# Recognition of ATP synthase subunit epsilon by an antibody Fv

A leucine on one strand of the ATP synthase F1 epsilon subunit from Pseudomonadota offers an antibody a nonpolar foothold among acidic neighbours. In the starting Fv, the heavy-chain loops CDR-H1 and CDR-H2 meet over this leucine, while CDR-H3 lies along adjoining strands and loops. All structures and outcomes here are computed rather than measured, with binding judged by a model's score for the interface.

Target sequence: MKFTLLTPAQQLAETEATYVTVAGEAGDFGVLPGHMPLVSTLRPGGTVSVTDKDGKTETFTVSAGVAEVSPTSVVILAETATRA

Starting Fv: VH: EVQLVESGGGLVQPGGSLRLSCAASGFTSKIAIYHWVRQAPGKGLEWVAYIIDYLGTTDYADSVKGRFTISADTSKNTAYLQMNSLRAEDTAVYYCARKTLSEPIGRILLLQYWGQGTLVTVSS VL: DIQMTQSPSSLSASVGDRVTITCRASQDISNYLAWYQQKPGKAPKLLIYSASSLQSGVPSRFSGSGSGTDFTLTISSLQPEDFATYYCQQDLEVPLTFGQGTKVEIK

Co-folded model of the target and the binder:
Amino acid sequence: MKFTLLTPAQQLAETEATYVTVAGEAGDFGVLPGHMPLVSTLRPGGTVSVTDKDGKTETFTVSAGVAEVSPTSVVILAETATRA
Amino acid sequence: EVQLVESGGGLVQPGGSLRLSCAASGFTSKIAIYHWVRQAPGKGLEWVAYIIDYLGTTDYADSVKGRFTISADTSKNTAYLQMNSLRAEDTAVYYCARKTLSEPIGRILLLQYWGQGTLVTVSS
Amino acid sequence: DIQMTQSPSSLSASVGDRVTITCRASQDISNYLAWYQQKPGKAPKLLIYSASSLQSGVPSRFSGSGSGTDFTLTISSLQPEDFATYYCQQDLEVPLTFGQGTKVEIK
């Protein structure tokens, strides 16, 4: 599945992911390919992690924002974000 | 203080078009979810459409699909509703509503802040 | 689509009365329900989100309860400024849908 991390200013990441974790409004949740469509707010100060096909994981700290999930994609739009 | 100001309402004949605007000011977050909600005279509230700005994700009520288009200009903090092929049943006060992301309250589709509305009258 | 049904359609009450308005969803919506107040000639104003959480600046005499399909808005001691129409709304899924409204009149 395609993972994209955006802010209003720029795109910070784009990769093919096997697993993504998101700090959502109701708590942390995981996304696998084929996940039902979902739109959620991000928990400010929470983390987003993305794991690629090789098992390598990147982690980002995000501010307020939105996660948009489809069966084939995860888009994270945050006011600000930083790599771990 | 936060504010939403609708404009562009007026009198139009059936089959005509109007473009509504919703200008946002005073919000600290740049990312927003904008909604349009309408209220026919003497009637209840009907949700019309939403957009997640920066992403361009939209959805519409069945009653307006194919006729109305919601959009946003992120540089102007403004949402729009292009209304085409207007019908008498589209006569209503049109409210803009916004979910702001500076506080994690409620669901993403929460109608947190509202403008004062703009009247659209569709009449011969 | 999720249909929302409010009861009653209207009511009259005296200042100081306890007022209760109910809202029923056509399917389980968990706690994804909001309540709005609309005064004549004005836009709606958010009172309650997530079924029971009070919006900032809303007086504590307003409270919400319920989950699943049955929800209640309560005004513990009605005030003259509470004369308005009240709407429930589900925010679980699009299309977002509202109850038909409950008009509260002060005698």

Numbering is sequential along each chain and follows no antibody scheme. Each candidate is made from the baseline, the best design so far, and compared with it.

## 1. Heavy D53N

Heavy Asp53, in CDR-H2, only grazes that leucine, target Leu77. With asparagine in its place, predicted affinity rises, and the candidate becomes the baseline. The amide finds no lasting partner, so contacts do not explain the gain. Removing a negative charge near an acidic surface may help.

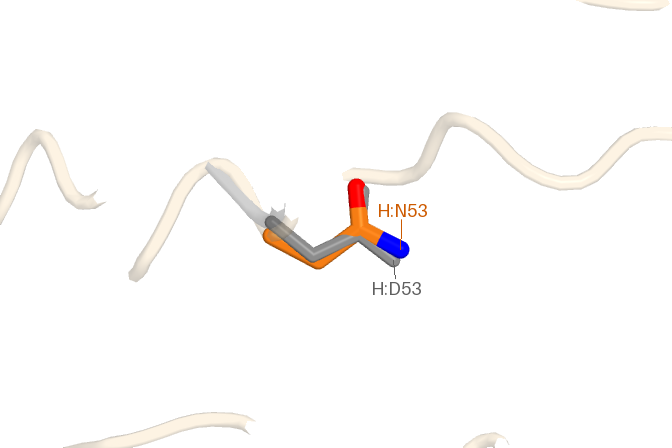
Heavy D53N is shown with the old side chain gray and the new one orange; target residues, blue in close-ups, are too distant to appear here. Only one of the repeated predictions is pictured each time, with dashes for its possible hydrogen bonds; the text counts only contacts that most of the models share.

## 2. Heavy I31Y and R107N

Heavy Ile31, in CDR-H1, nestles against target Pro8, Leu77, Ala78 and Glu79, with a backbone hydrogen bond to Glu79. Heavy Arg107, in CDR-H3, forms a salt bridge with target Glu25. The candidate is a far poorer predicted binder and is set aside. It cannot be placed reliably on the target. Crowding by tyrosine, loss of the charge pair, or both could be responsible.

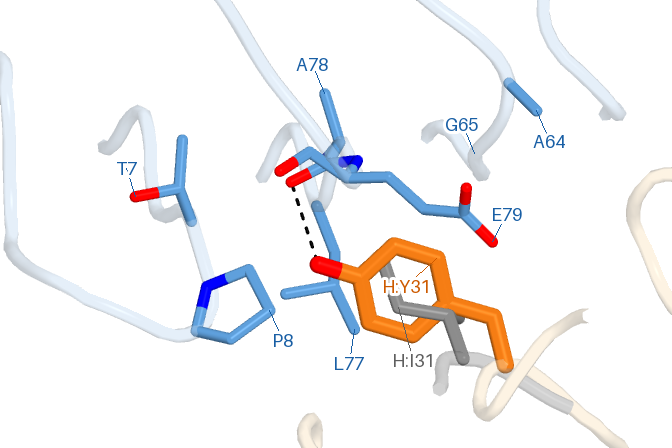
Heavy I31Y is shown among target Pro8, Leu77, Ala78 and Glu79.

## 3. Heavy S29G and P104F

Heavy Ser29, in CDR-H1, rests on target Glu79, while heavy Pro104, in CDR-H3, just reaches target Pro44. Together the edits are predicted to boost binding, and both are carried forward. Glycine keeps only a faint contact with Glu79, but phenylalanine spreads across target Glu25, Leu42, Arg43 and Pro44. The surface buried by the ring is the likelier source of the gain, although neither edit is tested alone.

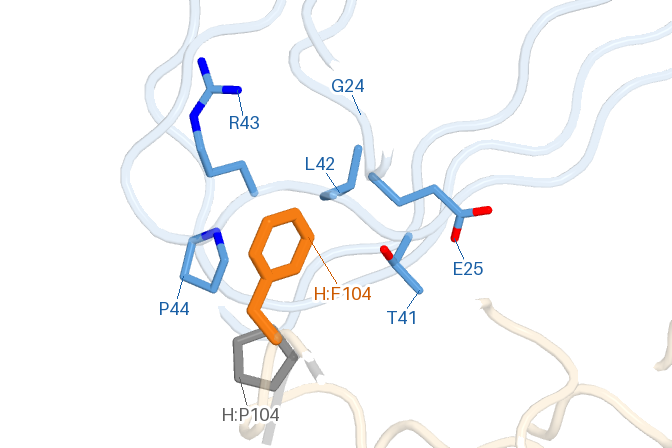
Heavy P104F is shown beside target Glu25, Leu42, Arg43 and Pro44.

## 4. Heavy I31R

Arginine replaces heavy Ile31, which sits against target Pro8 and the stretch from Leu77 to Glu79. Predicted affinity falls steeply, and the baseline stands. No dependable bound arrangement emerges. Despite the nearby glutamate, this spot probably needs a compact nonpolar group and cannot house a long, charged one.

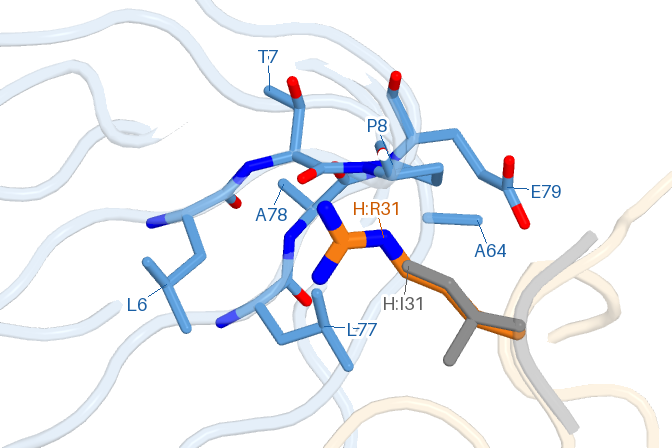
Heavy I31R is overlaid on the baseline pose near target Pro8, Leu77, Ala78 and Glu79.

## 5. Heavy Y54F and F104Y

One edit removes a hydroxyl from heavy Tyr54, which lies in CDR-H2 against target Pro8 and Leu77. The other adds one to heavy Phe104, which covers target Glu25 and Leu42 through Pro44. By the score the candidate is far inferior, and neither edit is kept.

Heavy Phe54 preserves the old contacts, but heavy Tyr104 holds only target Arg43 and Pro44, and heavy Ile108 parts from target Ser40. This points to position 104, where a hydroxyl may be costly to bury, though the paired edits leave the cause uncertain.

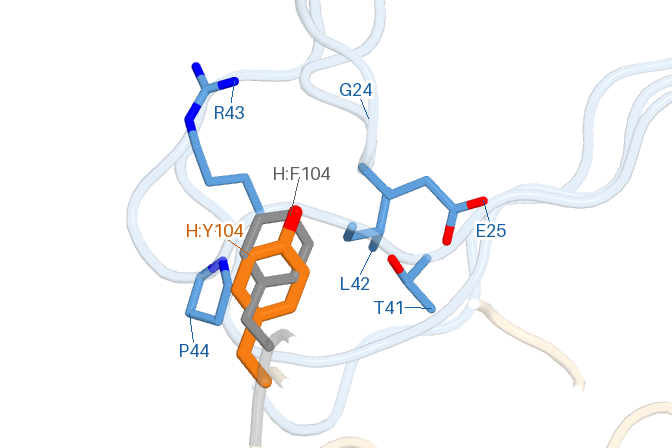
Heavy F104Y is shown with target Glu25, Leu42, Arg43 and Pro44.

## 6. Heavy Y54L

Leucine takes the place of the heavy Tyr54 ring on target Pro8 and Leu77. Predicted affinity is essentially unchanged, so the baseline keeps tyrosine. Leucine meets the same partners, which suggests that nonpolar bulk matters more here than aromaticity or a hydroxyl.

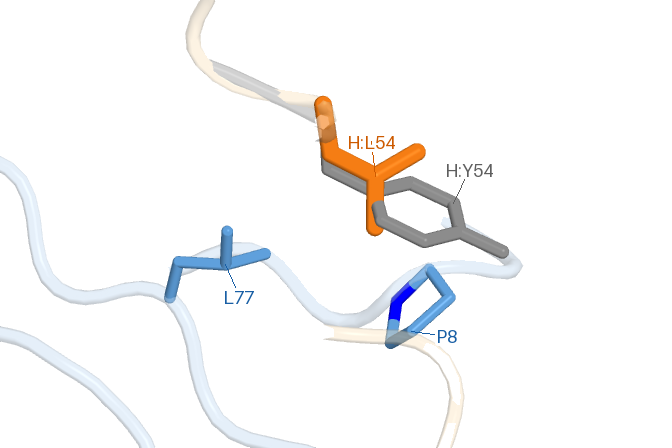
Heavy Y54L is shown next to target Pro8 and Leu77.

## 7. Heavy L101I

Heavy Leu101, in CDR-H3, touches target Thr41, Gly65 and Val66. Its isomer is about level by the score and is not adopted. Isoleucine trades Thr41 for target Ala64, and heavy Ile108 loses a backbone hydrogen bond to target Glu25. In this setting the loop seems able to absorb a change in branching.

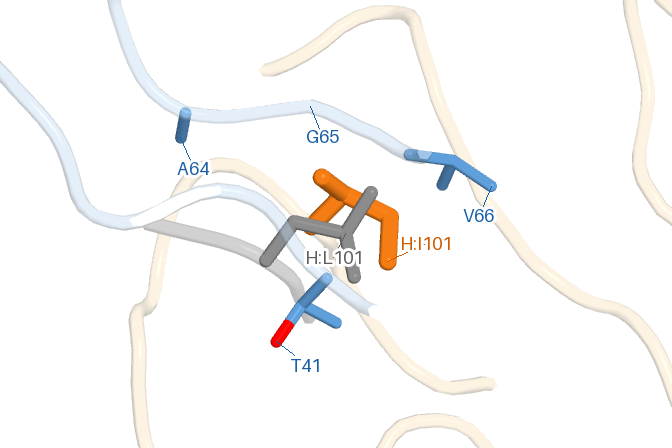
Heavy L101I is shown with target Thr41, Ala64, Gly65 and Val66.

## 8. Heavy L55D

Heavy Leu55, in CDR-H2, leans on target Glu68 and Leu77. Aspartate is predicted to diminish binding greatly, and leucine stays. The modelled complex is too uncertain for contacts to be read. A carboxylate here would plausibly repel Glu68 while leaving Leu77 less well covered.

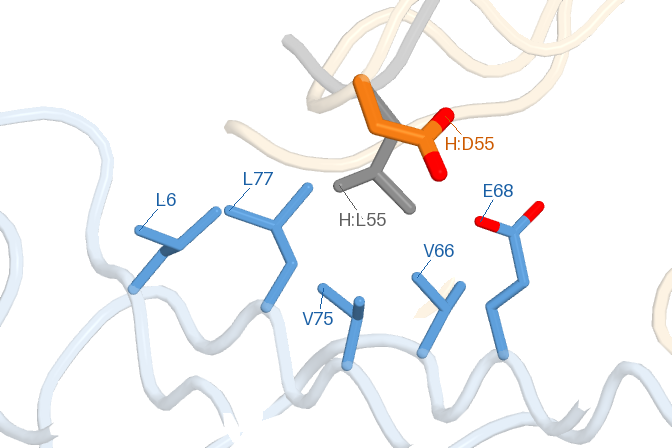
Heavy L55D is overlaid on the baseline pose near target Val66, Glu68, Val75 and Leu77.

## 9. Heavy F104L

This edit swaps the ring of heavy Phe104, which spans target Glu25, Leu42, Arg43 and Pro44, for a smaller aliphatic group. The result is a poorer predicted binder, leaving the baseline as it is. Leucine reaches only Pro44. Hydrophobicity alone appears insufficient without the breadth of a flat ring.

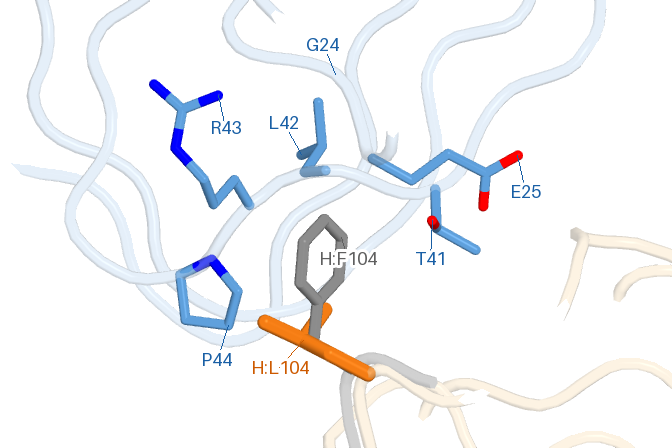
Heavy F104L is shown beside target Glu25, Leu42, Arg43 and Pro44.

## 10. Heavy L101Y and G106K

Both edits enlarge CDR-H3 residues: heavy Leu101, against target Thr41, Gly65 and Val66, and heavy Gly106, which brushes target Glu25. Predicted affinity falls sharply, and the pair is dropped. The Fv has no well-defined placement on the target. Tyrosine may be too large, or the loop may need glycine's backbone freedom more than a charge near Glu25.

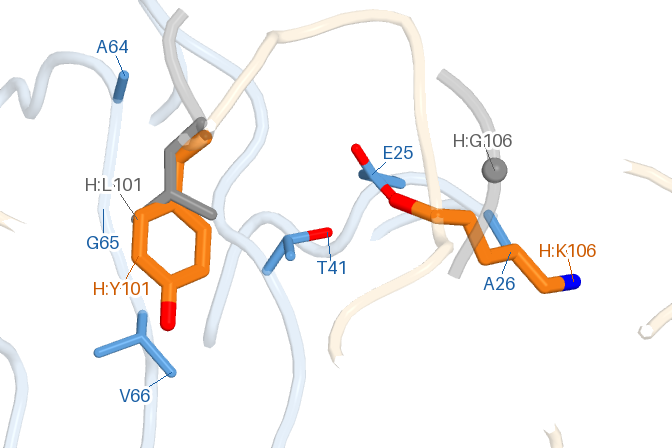
Heavy L101Y and G106K are shown with target Glu25, Thr41, Gly65 and Val66.

## 11. Heavy T100N and I108V

In CDR-H3, heavy Thr100 has no persistent target contact. Heavy Ile108 lies along target Val39, Ser40, Thr41 and Val66 and makes a backbone hydrogen bond to Glu25. This candidate is superior by the score and becomes the baseline.

Heavy Asn100 likewise stays clear of the target. Valine keeps the hydrogen bond, gives up Val66 and settles against Glu25. Heavy Phe104 now also reaches target Gly24, and heavy Arg107 gains a hydrogen bond to the backbone of target Val39. The shorter side chain may let the loop seat more closely, although asparagine could also influence its shape.

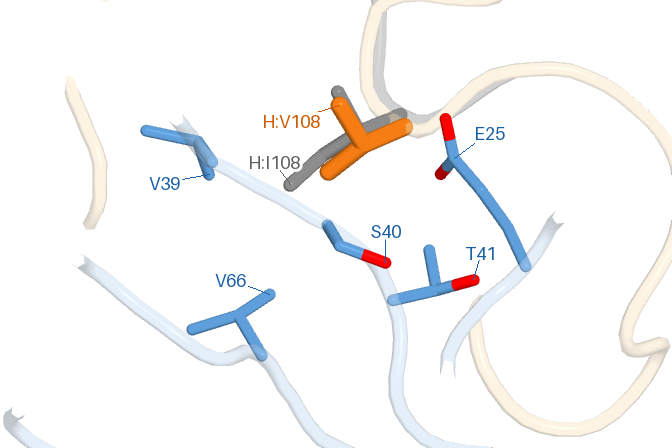
Heavy I108V is shown with target Glu25, Val39, Ser40, Thr41 and Val66.

## 12. Heavy F104L and I105P

Heavy Phe104 covers target Gly24, Glu25 and Leu42 through Pro44, whereas heavy Ile105 has no regular partner. The edits are predicted to diminish binding severely and are discarded.

Leucine loses hold of the target, and proline merely skims Glu25. Heavy Gly106 gains a backbone hydrogen bond to target Thr41, but heavy Arg107 loses its salt bridge and its bond to target Val39, and heavy Val108 its bond to Glu25. Since F104L is unfavourable alone in an earlier baseline, proline may be compounding the loss by reshaping the loop.

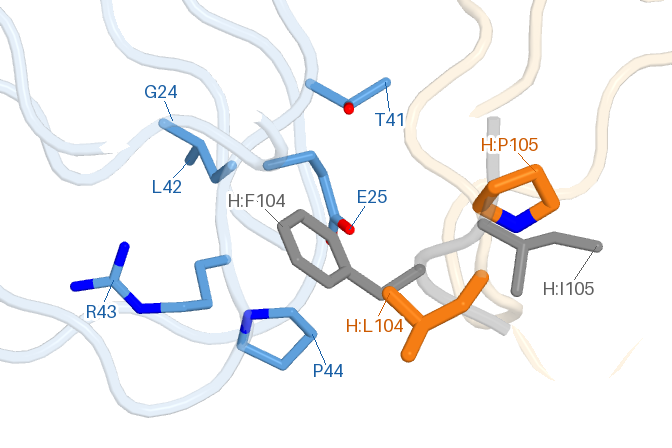
Heavy F104L and I105P are shown near target Glu25, Thr41 and Pro44.

## 13. Heavy K30N and I31R

Heavy Lys30 and Ile31 both touch target Pro8 and form backbone hydrogen bonds to Glu79, and the isoleucine also covers Leu77 through Glu79. The candidate is a much poorer predicted binder, so both residues stay. Its binding mode is unresolved. Arginine alone has a similar effect and could account for this one, leaving the role of K30N unknown.

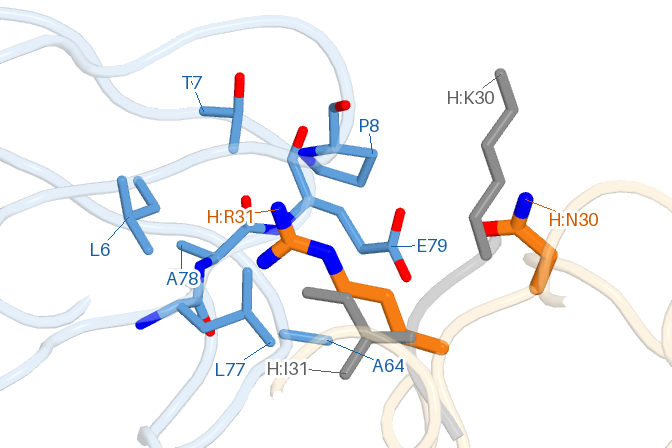
Heavy K30N and I31R are overlaid on the baseline pose by target Pro8, Leu77 and Glu79.

## 14. Heavy L101I and G106S

In the present baseline, heavy Leu101 rests on target Val66 and heavy Gly106 lightly touches target Glu25. The edited pair proves far inferior by the score and is not retained.

Isoleucine meets target Ala64, Gly65 and Val66, while serine grazes Glu25 and Thr41. However, heavy Phe104 leaves target Gly24 and Glu25, and the salt bridge from heavy Arg107 breaks. Because L101I alone is neutral, the loss of glycine is the stronger suspect, though that comparison comes from a different baseline.

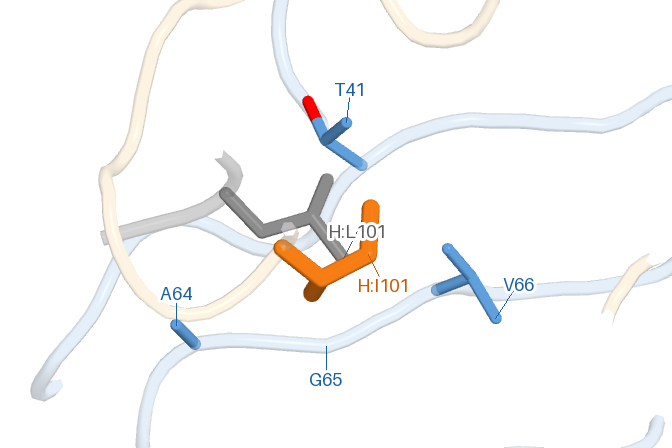
Heavy L101I is shown among target Thr41, Ala64, Gly65 and Val66.

## 15. Heavy N53S and V108I

Heavy Asn53 sits at the fringe of target Leu77. Heavy Val108 contacts target Glu25 and Val39 through Thr41, with a backbone hydrogen bond to Glu25. Predicted affinity falls, and the baseline holds. Serine remains as peripheral as asparagine. Isoleucine regains target Val66 and heavy Leu101 regains Thr41, yet heavy Arg107 loses its hydrogen bond to target Val39. This fits the idea that valine seats the loop better, although serine may share responsibility.

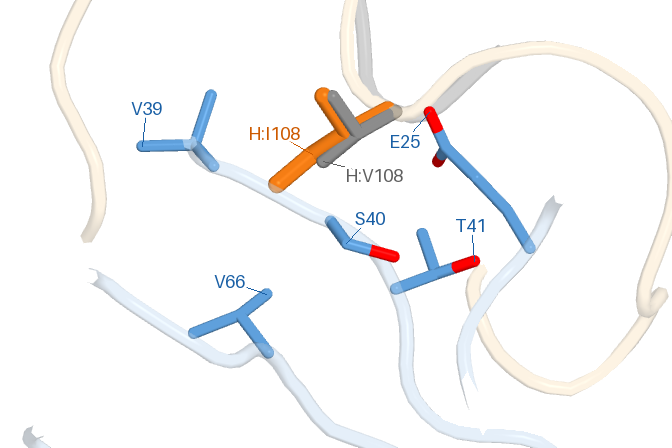
Heavy V108I is shown beside target Glu25, Val39, Ser40, Thr41 and Val66.

## 16. Heavy Y54E

Glutamate replaces heavy Tyr54 over target Pro8 and Leu77. The candidate is inferior by the score, and tyrosine is retained. The new side chain keeps Leu77 but loses Pro8. Given that leucine is tolerated, the likely problem is a negative charge on a nonpolar patch with acidic surroundings.

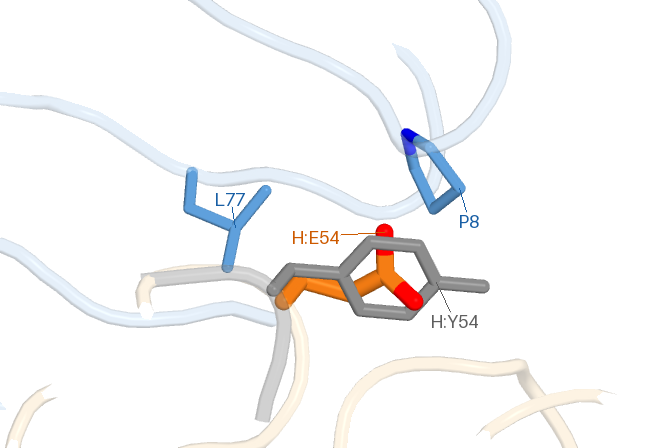
Heavy Y54E is shown with target Pro8 and Leu77.

## The resulting design and what the site favours

The best design is candidate 11, which carries heavy S29G, D53N, T100N, P104F and I108V with an unchanged light chain. It is a far better predicted binder than the starting Fv, and its interface is modelled with confidence.

Final Fv: VH: EVQLVESGGGLVQPGGSLRLSCAASGFTGKIAIYHWVRQAPGKGLEWVAYIINYLGTTDYADSVKGRFTISADTSKNTAYLQMNSLRAEDTAVYYCARKNLSEFIGRVLLLQYWGQGTLVTVSS VL: DIQMTQSPSSLSASVGDRVTITCRASQDISNYLAWYQQKPGKAPKLLIYSASSLQSGVPSRFSGSGSGTDFTLTISSLQPEDFATYYCQQDLEVPLTFGQGTKVEIK

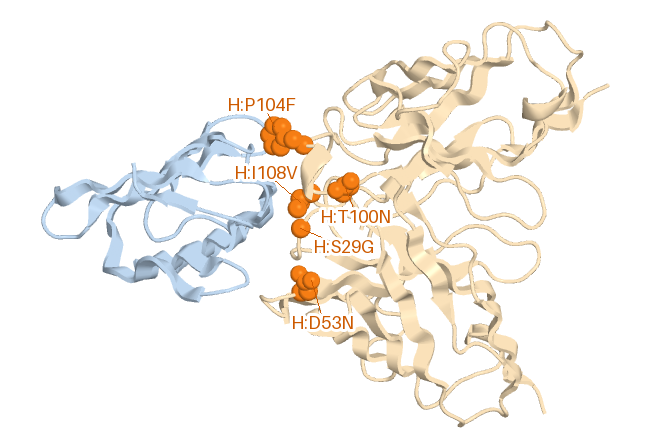
The whole final complex is shown with the target pale blue, the binder pale orange and the side chains that differ from the start as orange spheres.

The heavy chain carries the interface. Around target Pro8 and Leu77, the predictions favour nonpolar cover: isoleucine at heavy 31, tyrosine or leucine at heavy 54, and leucine at heavy 55. Hydrogen bonds border this patch, joining the backbone at heavy 30 and 31 to target Glu79 and heavy Thr57 to target Glu68. At heavy 53, neutral asparagine is preferred to aspartate.

Around target Glu25 and Val39 through Pro44, they favour phenylalanine at heavy 104 and a medium aliphatic residue, preferably leucine, at heavy 101. On the evidence of paired edits only, they also favour glycine at heavy 106, arginine at heavy 107 for the salt bridge, and valine at heavy 108 alongside asparagine at heavy 100.

The predictions argue against arginine, and possibly a bulky ring, at heavy 31, acids at heavy 54 and 55, and leucine or probably tyrosine at heavy 104. They also disfavour CDR-H3 edits that separate heavy Arg107 from target Glu25, even when new contacts form elsewhere.